Mutations in a minibinder modelled against a DUF4296 protein

The starting design was a 73-residue, three-helix minibinder modelled against a DUF4296 domain-containing protein from Ignavibacteria. Its first helix lay along a hydrophobic surface edged with charged residues, while the end of its second helix and the following turn covered a neighboring aromatic patch. All structures and binding outcomes described here were computed, and none was measured.

Target sequence: MNRFSFKFLFPLLMITSYILSSCSEEEVIPEENFIHIYVDLMIAQDTTRVNPLPLDSLKEIVFTKHNITSELYDKTIAKYNSLPEAWEEFFEKAIAYLEELKTKKD

Starting design: SDDELDRLIKILKKMLKRFKKLRKAAKKPPKKPELEEKAIDAIEKFLEAFVAGGYEDAEKIAEKLLKALEKEQ

The two are predicted to dock like this:
């Protein structure tokens, strides 16, 4: 019936929960990685243009490759939505990244 | 590959141009207060489509929203 000693485990769990909540609120994908993730998603969609896959399937493939979750992706979007200049810089840097890929020695 | 990257670069450049126009419309002191709110709403709808990953649909949405705002200005 009793799986755990509740005297010490319960208060420790509550303290740990408070600490984790405080730390996790600011975690977002770094800008360089966020750009690469979105560009990979664009490329995946363009590559499958003839036989389109569901967008959620493409997101799962790309997010797994970059070792991120859709929750982290959504948190990052929310941060960018709160900073008007951030999206304009994102677009400019994504274009620069694609141009770099195009000119990369091959 | 190279043709694919050119296509994507062109789309992103169009999106950036349209996003800048929407932000400019949102910053102007409008003759009608509702035009500022409409511009902000258009930016939100454009970004929502873009981050969902459907960039071709987002491009069409941005064009439609920008045309609607230009008619009212």
């Amino acid at each position: 019936m009793n799986r755990f000693s509740f005297k010490f485990l319960f208060p420790l769990l509550m303290i740990t929960s408070y600490i984790l909540s405080s730390c996790s609120e600011e975690e977002v994908i770094p800008e360089e990685n966020f750009i690469h993730i979105y560009v990979d998603l664009m490329i995946a969609q363009d590559t499958t243009r003839v036989n389109p896959l569901p967008l959620d399937s493409l997101k799962e493939i790309v997010f797994t490759k970059h070792n991120i979750t859709s929750e982290l992706y959504d948190k990052t979007i929310a941060k960018y939505n709160s900073l008007p200049e951030a999206w304009e810089e994102f677009f400019e840097k994504a274009i620069a990244y694609l141009e770099e890929l195009k000119t990369k020695k091959d | 590959s190279d043709d694919e990257l050119d296509r994507l670069i062109k789309i992103l450049k169009k999106m950036l141009k349209r996003f800048k126009k929407l932000r400019k419309a949102a910053k102007k002191p409008p003759k009608k207060p509702e035009l500022e709110e409409k511009a902000i709403d258009a930016i939100e709808k454009f970004l929502e489509a873009f981050v969902a990953g459907g960039y071709e649909d987002a491009e069409k949405i941005a064009e439609k929203l920008l045309k609607a705002l230009e008619k009212e200005q």

Each mutant was built on and compared with the current lead, initially the starting design. Mutations were always in the binder, and residues of its partner are marked "target".

1. In L12K/K13Y/R23L/F46L, the original L12 had rested against target M42, A94, I95 and L98, and F46 against target F91. K13 and R23 had formed salt bridges with target E99 and E88. Predicted affinity was far lower, and no reliable pose emerged. Placing a charge in the hydrophobic patch while removing two salt bridges was a plausible cause.

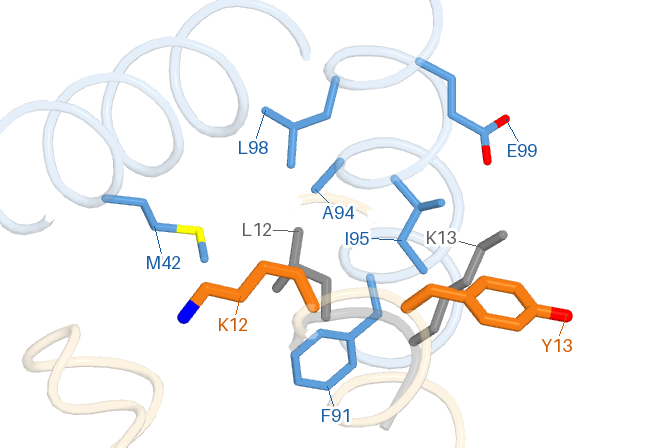
L12K and K13Y laid onto the earlier pose near target M42, I95, L98 and E99, with old side chains gray, new ones orange and target residues blue. Only one of the repeated predictions is pictured each time, with dashes for its possible hydrogen bonds; the text follows the consensus of the predictions, so the two can differ.

2. D6E/L16F altered the salt-bridge partner of target K102 and a leucine lying against target E88, F91, E92 and I95. Computed binding went up sharply, and this mutant became the current lead. E6 kept the bridge, F16 kept all four neighbors, and binder Y55 gained a hydrogen bond to target Y38. The larger ring may have filled its site better, although neither mutation was tested alone.

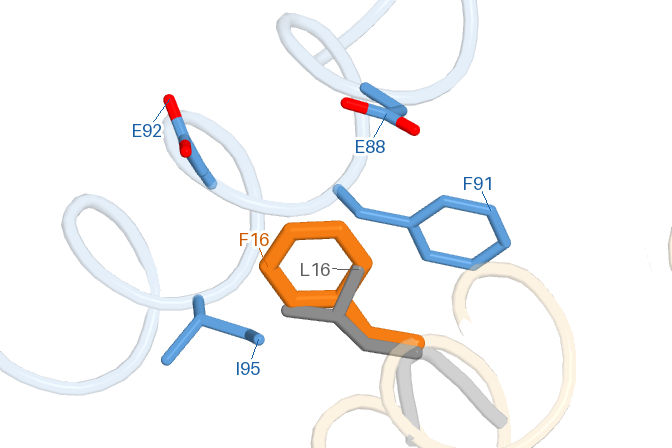
L16F beside target E88, F91, E92 and I95.

3. A42M/Y55F changed an alanine with no persistent target contact and the tyrosine that hydrogen-bonded to target Y38 and touched target M42. The calculation strongly disfavored the pair. The new methionine made no lasting contact either, while F55 lay against both target residues without the hydrogen bond. These small differences did not readily explain the drop.

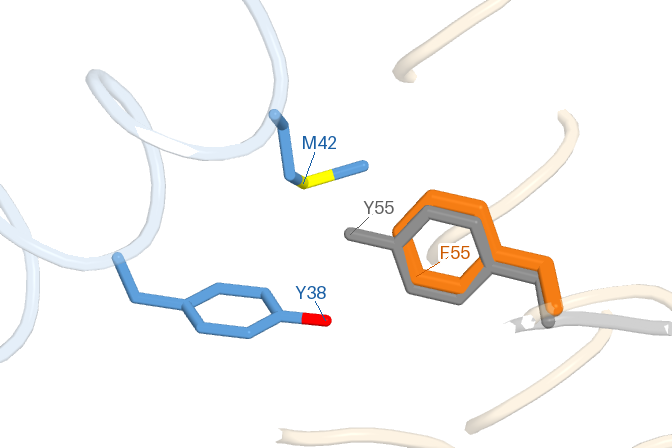
Y55F near target Y38 and M42, with the old binder laid onto the new pose.

4. I9L/L12E/F50I/Y55F replaced I9, which touched target L98, E99 and K102, along with L12, Y55 and F50, whose ring met target Y38, W87, F90 and F91. Predicted affinity was much lower. E12 hydrogen-bonded to target Y38 but sat among nonpolar side chains, and I50 lost target W87 and F90. Both a partly buried charge and the missing ring were likely costs.

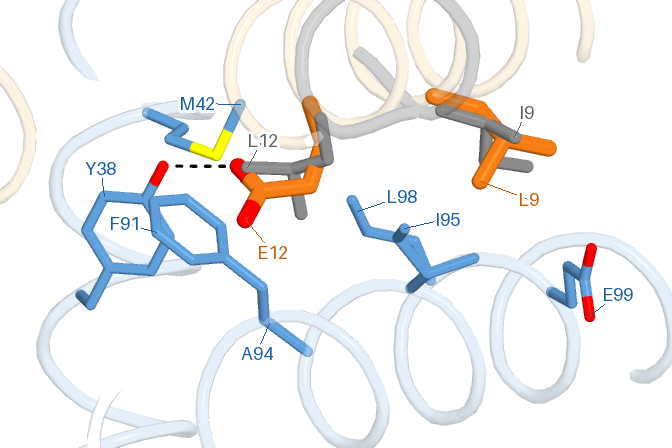
L12E and I9L among target Y38, M42, F91, I95 and L98.

5. E6D/F16Y/F50L/V51A involved the bridge to target K102, both phenylalanines near target F91, and a valine resting on target I77 and W87. Computed binding went down steeply. D6 kept the bridge and Y16 added a hydrogen bond to target E92, but L50 and A51 retained only backbone hydrogen bonds. Lost packing around target W87 probably outweighed the polar gain.

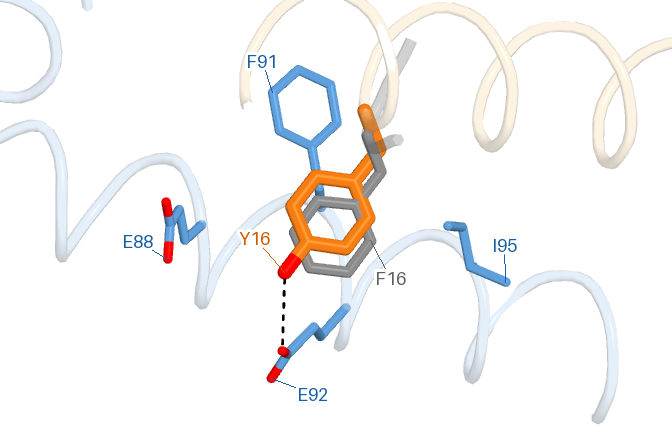
F16Y beside target E88, F91, E92 and I95.

6. Before E4N/L47Y, E4 had hydrogen-bonded to target T47 while lying close to the like-charged target D46, and L47 had touched target W87. This mutant was heavily disfavored by the calculation. N4 hydrogen-bonded to target D46 and Y47 also reached target N81, but binder I11, L12 and M15 lost hydrophobic contacts. The bulkier tyrosine may have disturbed how helix 1 sat.

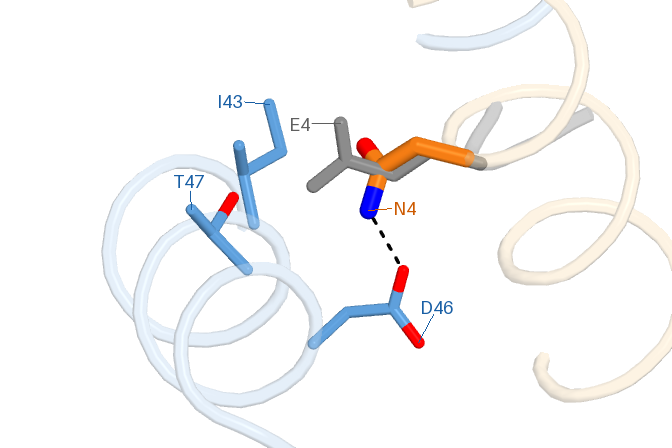
E4N near target I43, D46 and T47.

7. E4M/R23M/V51A/G53V changed E4 and V51 again, together with the arginine paired with target E88 and a loop glycine that only grazed target Y38 and Q45. Predicted affinity was essentially unchanged, and the current lead stayed. M4 settled against target I43 and D46, and V53 against target Y38, L41 and Q45. These gains may have offset the loss of the salt bridge and of position 51's contact with target W87.

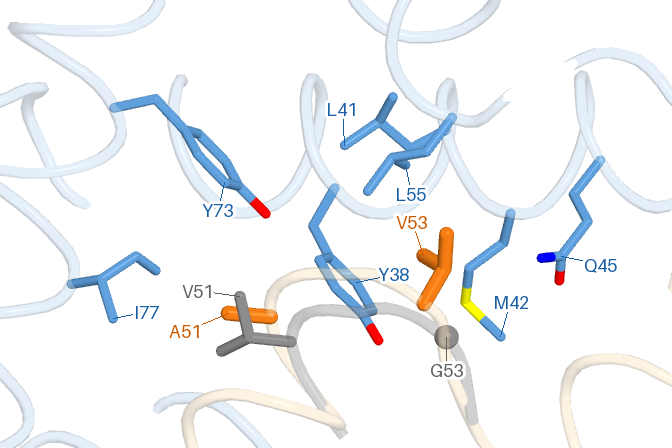
G53V and V51A near target Y38, L41, Q45, Y73 and I77.

8. L8I/F50K/A52V/G53I replaced L8, which lay against target M42, I43, D46 and L98, the ring of F50, and two small residues at the fringe of the interface. Computed binding went down a long way. I8 kept its neighbors and V52 reached target L55, but K50 left the aromatic patch and binder V51 lost its packing. Vacating that patch seemed the likeliest cause.

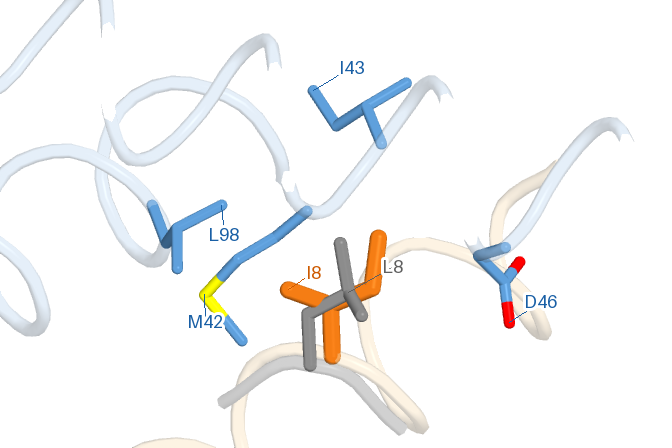
L8I among target M42, I43, D46 and L98.

9. E4M/R7M removed both charges facing target D46, including R7, which formed a salt bridge with it despite the nearby target R49. Predicted affinity was markedly lower. M4 again touched target I43 and D46, whereas M7 found no stable partner. Since E4M had been tolerated in mutant 7, the lost bridge was the more probable liability.

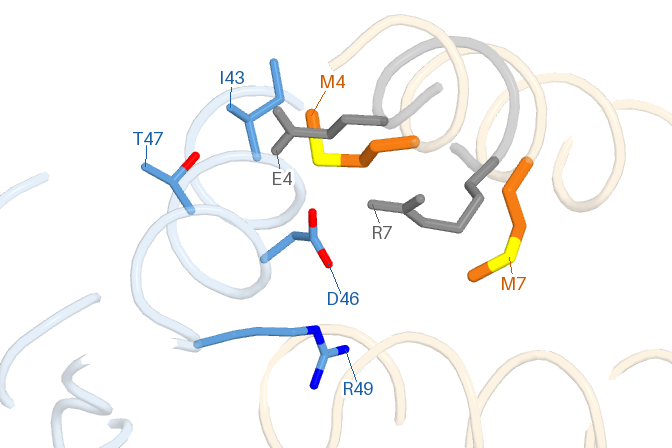
E4M and R7M near target I43, D46, T47 and R49.

10. F50V/V51A shortened the adjacent residues that covered target Y38, I77, W87, F90 and F91. The calculation disfavored this by a wide margin. V50 still touched target Y38 and W87 but missed F90 and F91, and A51 packed only against target I77. New backbone hydrogen bonds nearby apparently could not replace the lost nonpolar bulk.

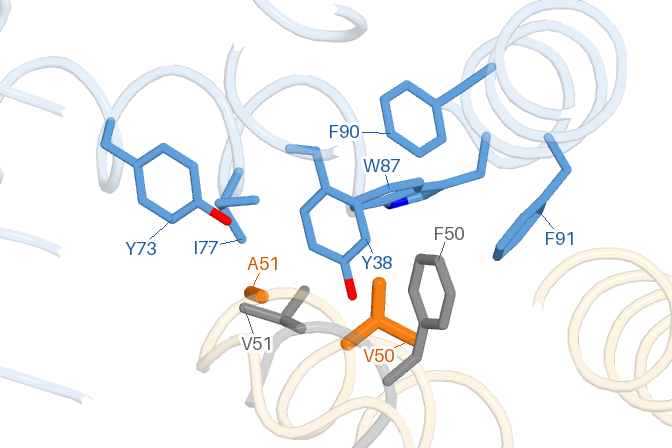
F50V and V51A facing target Y38, I77, W87, F90 and F91.

11. E4D/E6N/L12Y/R23N altered the acid beside target D46, the residues bridging to target K102 and E88, and the leucine in the hydrophobic patch. Computed binding went down substantially. D4 remained near a like charge, and both salt bridges became hydrogen bonds. Y12 reached target Y38 but lost A94 and L98, suggesting a poorer fit than leucine.

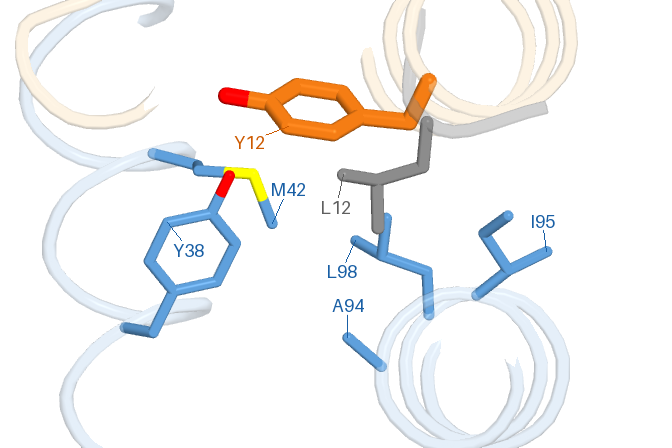
L12Y among target Y38, M42, A94, I95 and L98.

12. E6D/K13Q/R23H/F50L changed the partners of target K102, E99 and E88, as well as the ring in the aromatic patch. Predicted affinity was far lower. Of those three salt bridges only the first survived, and L50 missed target W87 and F90. Weaker charge pairing and thinner packing probably both contributed.

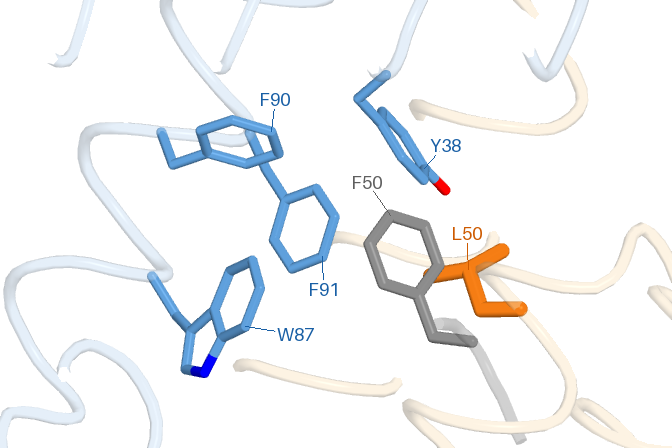
F50L facing target Y38, W87, F90 and F91.

13. E4M/L8M/G53L/Y55F replaced the acid near target D46, the leucine against target M42, I43, D46 and L98, the loop glycine, and the tyrosine bonded to target Y38. The calculation favored this mutant, which became the current lead. M4 touched target I43 and D46, M8 kept the nonpolar neighbors, and F55 lay against target Y38 and M42. L53 packed against target Y38, L41, Q45 and L55, with a backbone hydrogen bond to Q45. Filling that site and relieving charge repulsion may have helped, though no mutation was isolated.

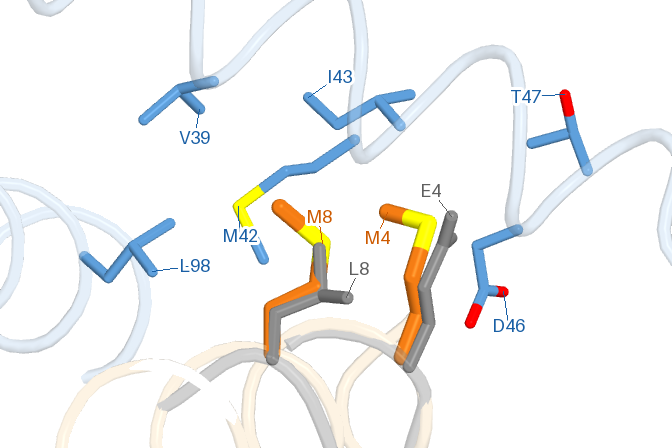
L8M and E4M near target M42, I43, D46 and L98.

14. F46T/L53F exchanged a phenylalanine that only brushed target F91 and the newly placed loop leucine. Computed binding went down sharply. T46 made no lasting contact, F53 merely skimmed target L55, and binder F50 lost target W87 and F90. The new ring may have been too large for the site, or F46 may have supported the binder's own fold.

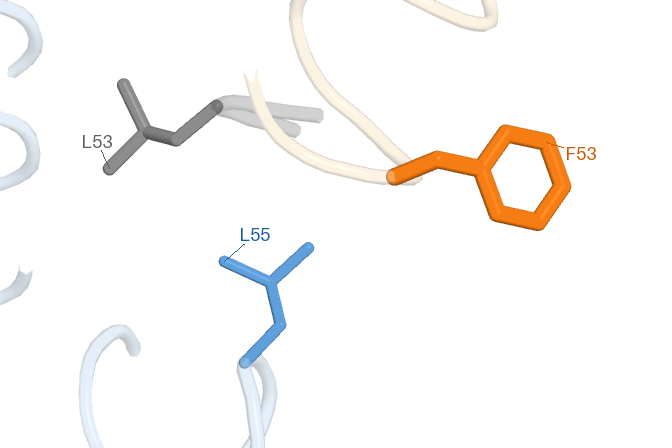
L53F near target L55, with the old binder laid onto the new pose.

15. R7L/R23I removed the arginines that paired with target D46 and with target E85 and E88. Predicted affinity was lower. L7 held no contact, I23 scarcely reached target P84, and the binder shifted, with M8 losing target I43 and L98. The salt bridges had probably helped to position helix 1.

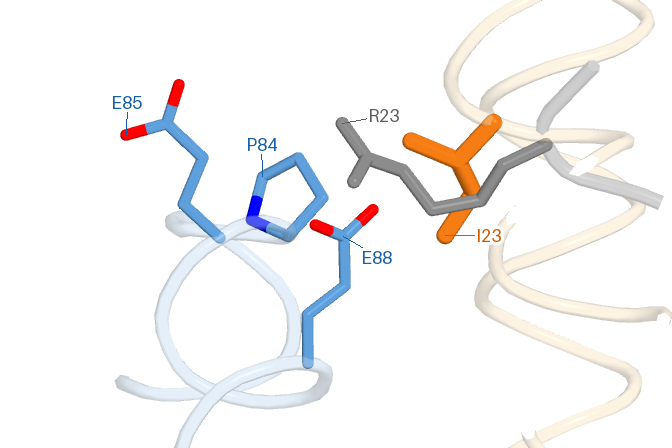
R23I near target P84, E85 and E88.

16. S1D/R7Y/K13R/L47Q changed the serine hydrogen-bonded to target K105, the partners of target D46 and E99, and the leucine on target W87. The calculation disfavored the combination. R13 preserved its bridge and Q47 touched target N81 and W87, but D1 and Y7 made little or no contact. As in mutants 9 and 15, losing R7 was a likely contributor.

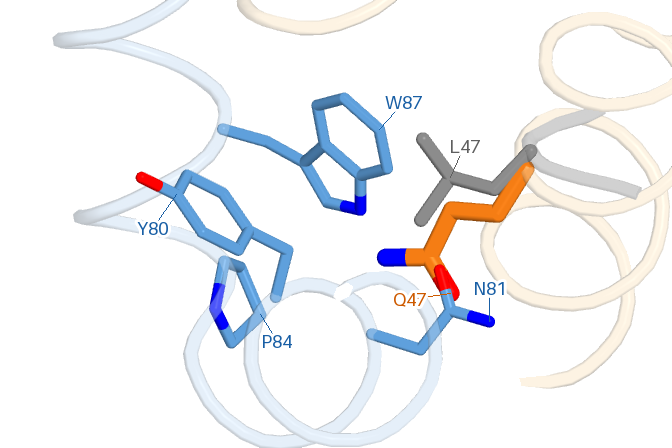
L47Q near target Y80, N81, P84 and W87.

The best design overall was mutant 13, which carried E4M/D6E/L8M/L16F/G53L/Y55F. Its interface was modelled with confidence, and its predicted affinity was far higher than that of the starting design.

Final design: SDDMLERMIKILKKMFKRFKKLRKAAKKPPKKPELEEKAIDAIEKFLEAFVALGFEDAEKIAEKLLKALEKEQ

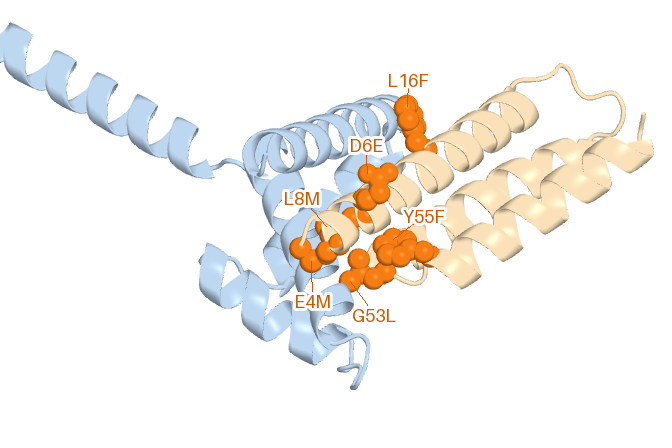
The final complex, with the target pale blue, the binder pale orange and side chains differing from the start shown as orange spheres.

Because mutations always came in groups, the preferences at single positions remained inferences. The predictions favored a nonpolar face on helix 1, with binder M4, M8, I9 and L12 covering target M42, I43, I95 and L98, and F16 and F19 against target F91. They also favored phenylalanine at binder position 50 in the patch formed by target Y38, W87, F90 and F91, flanked by valine at 51 and a medium-sized aliphatic side chain, leucine, at 53. Around the rim, the favored designs kept complementary charges, pairing binder E6, R7, K13 and R23 with target K102, D46, E99 and E88, respectively. Every mutant that placed a charge or tyrosine at binder position 12, replaced F50, removed R7 or put a ring at 53 was disfavored, even when it gained hydrogen bonds.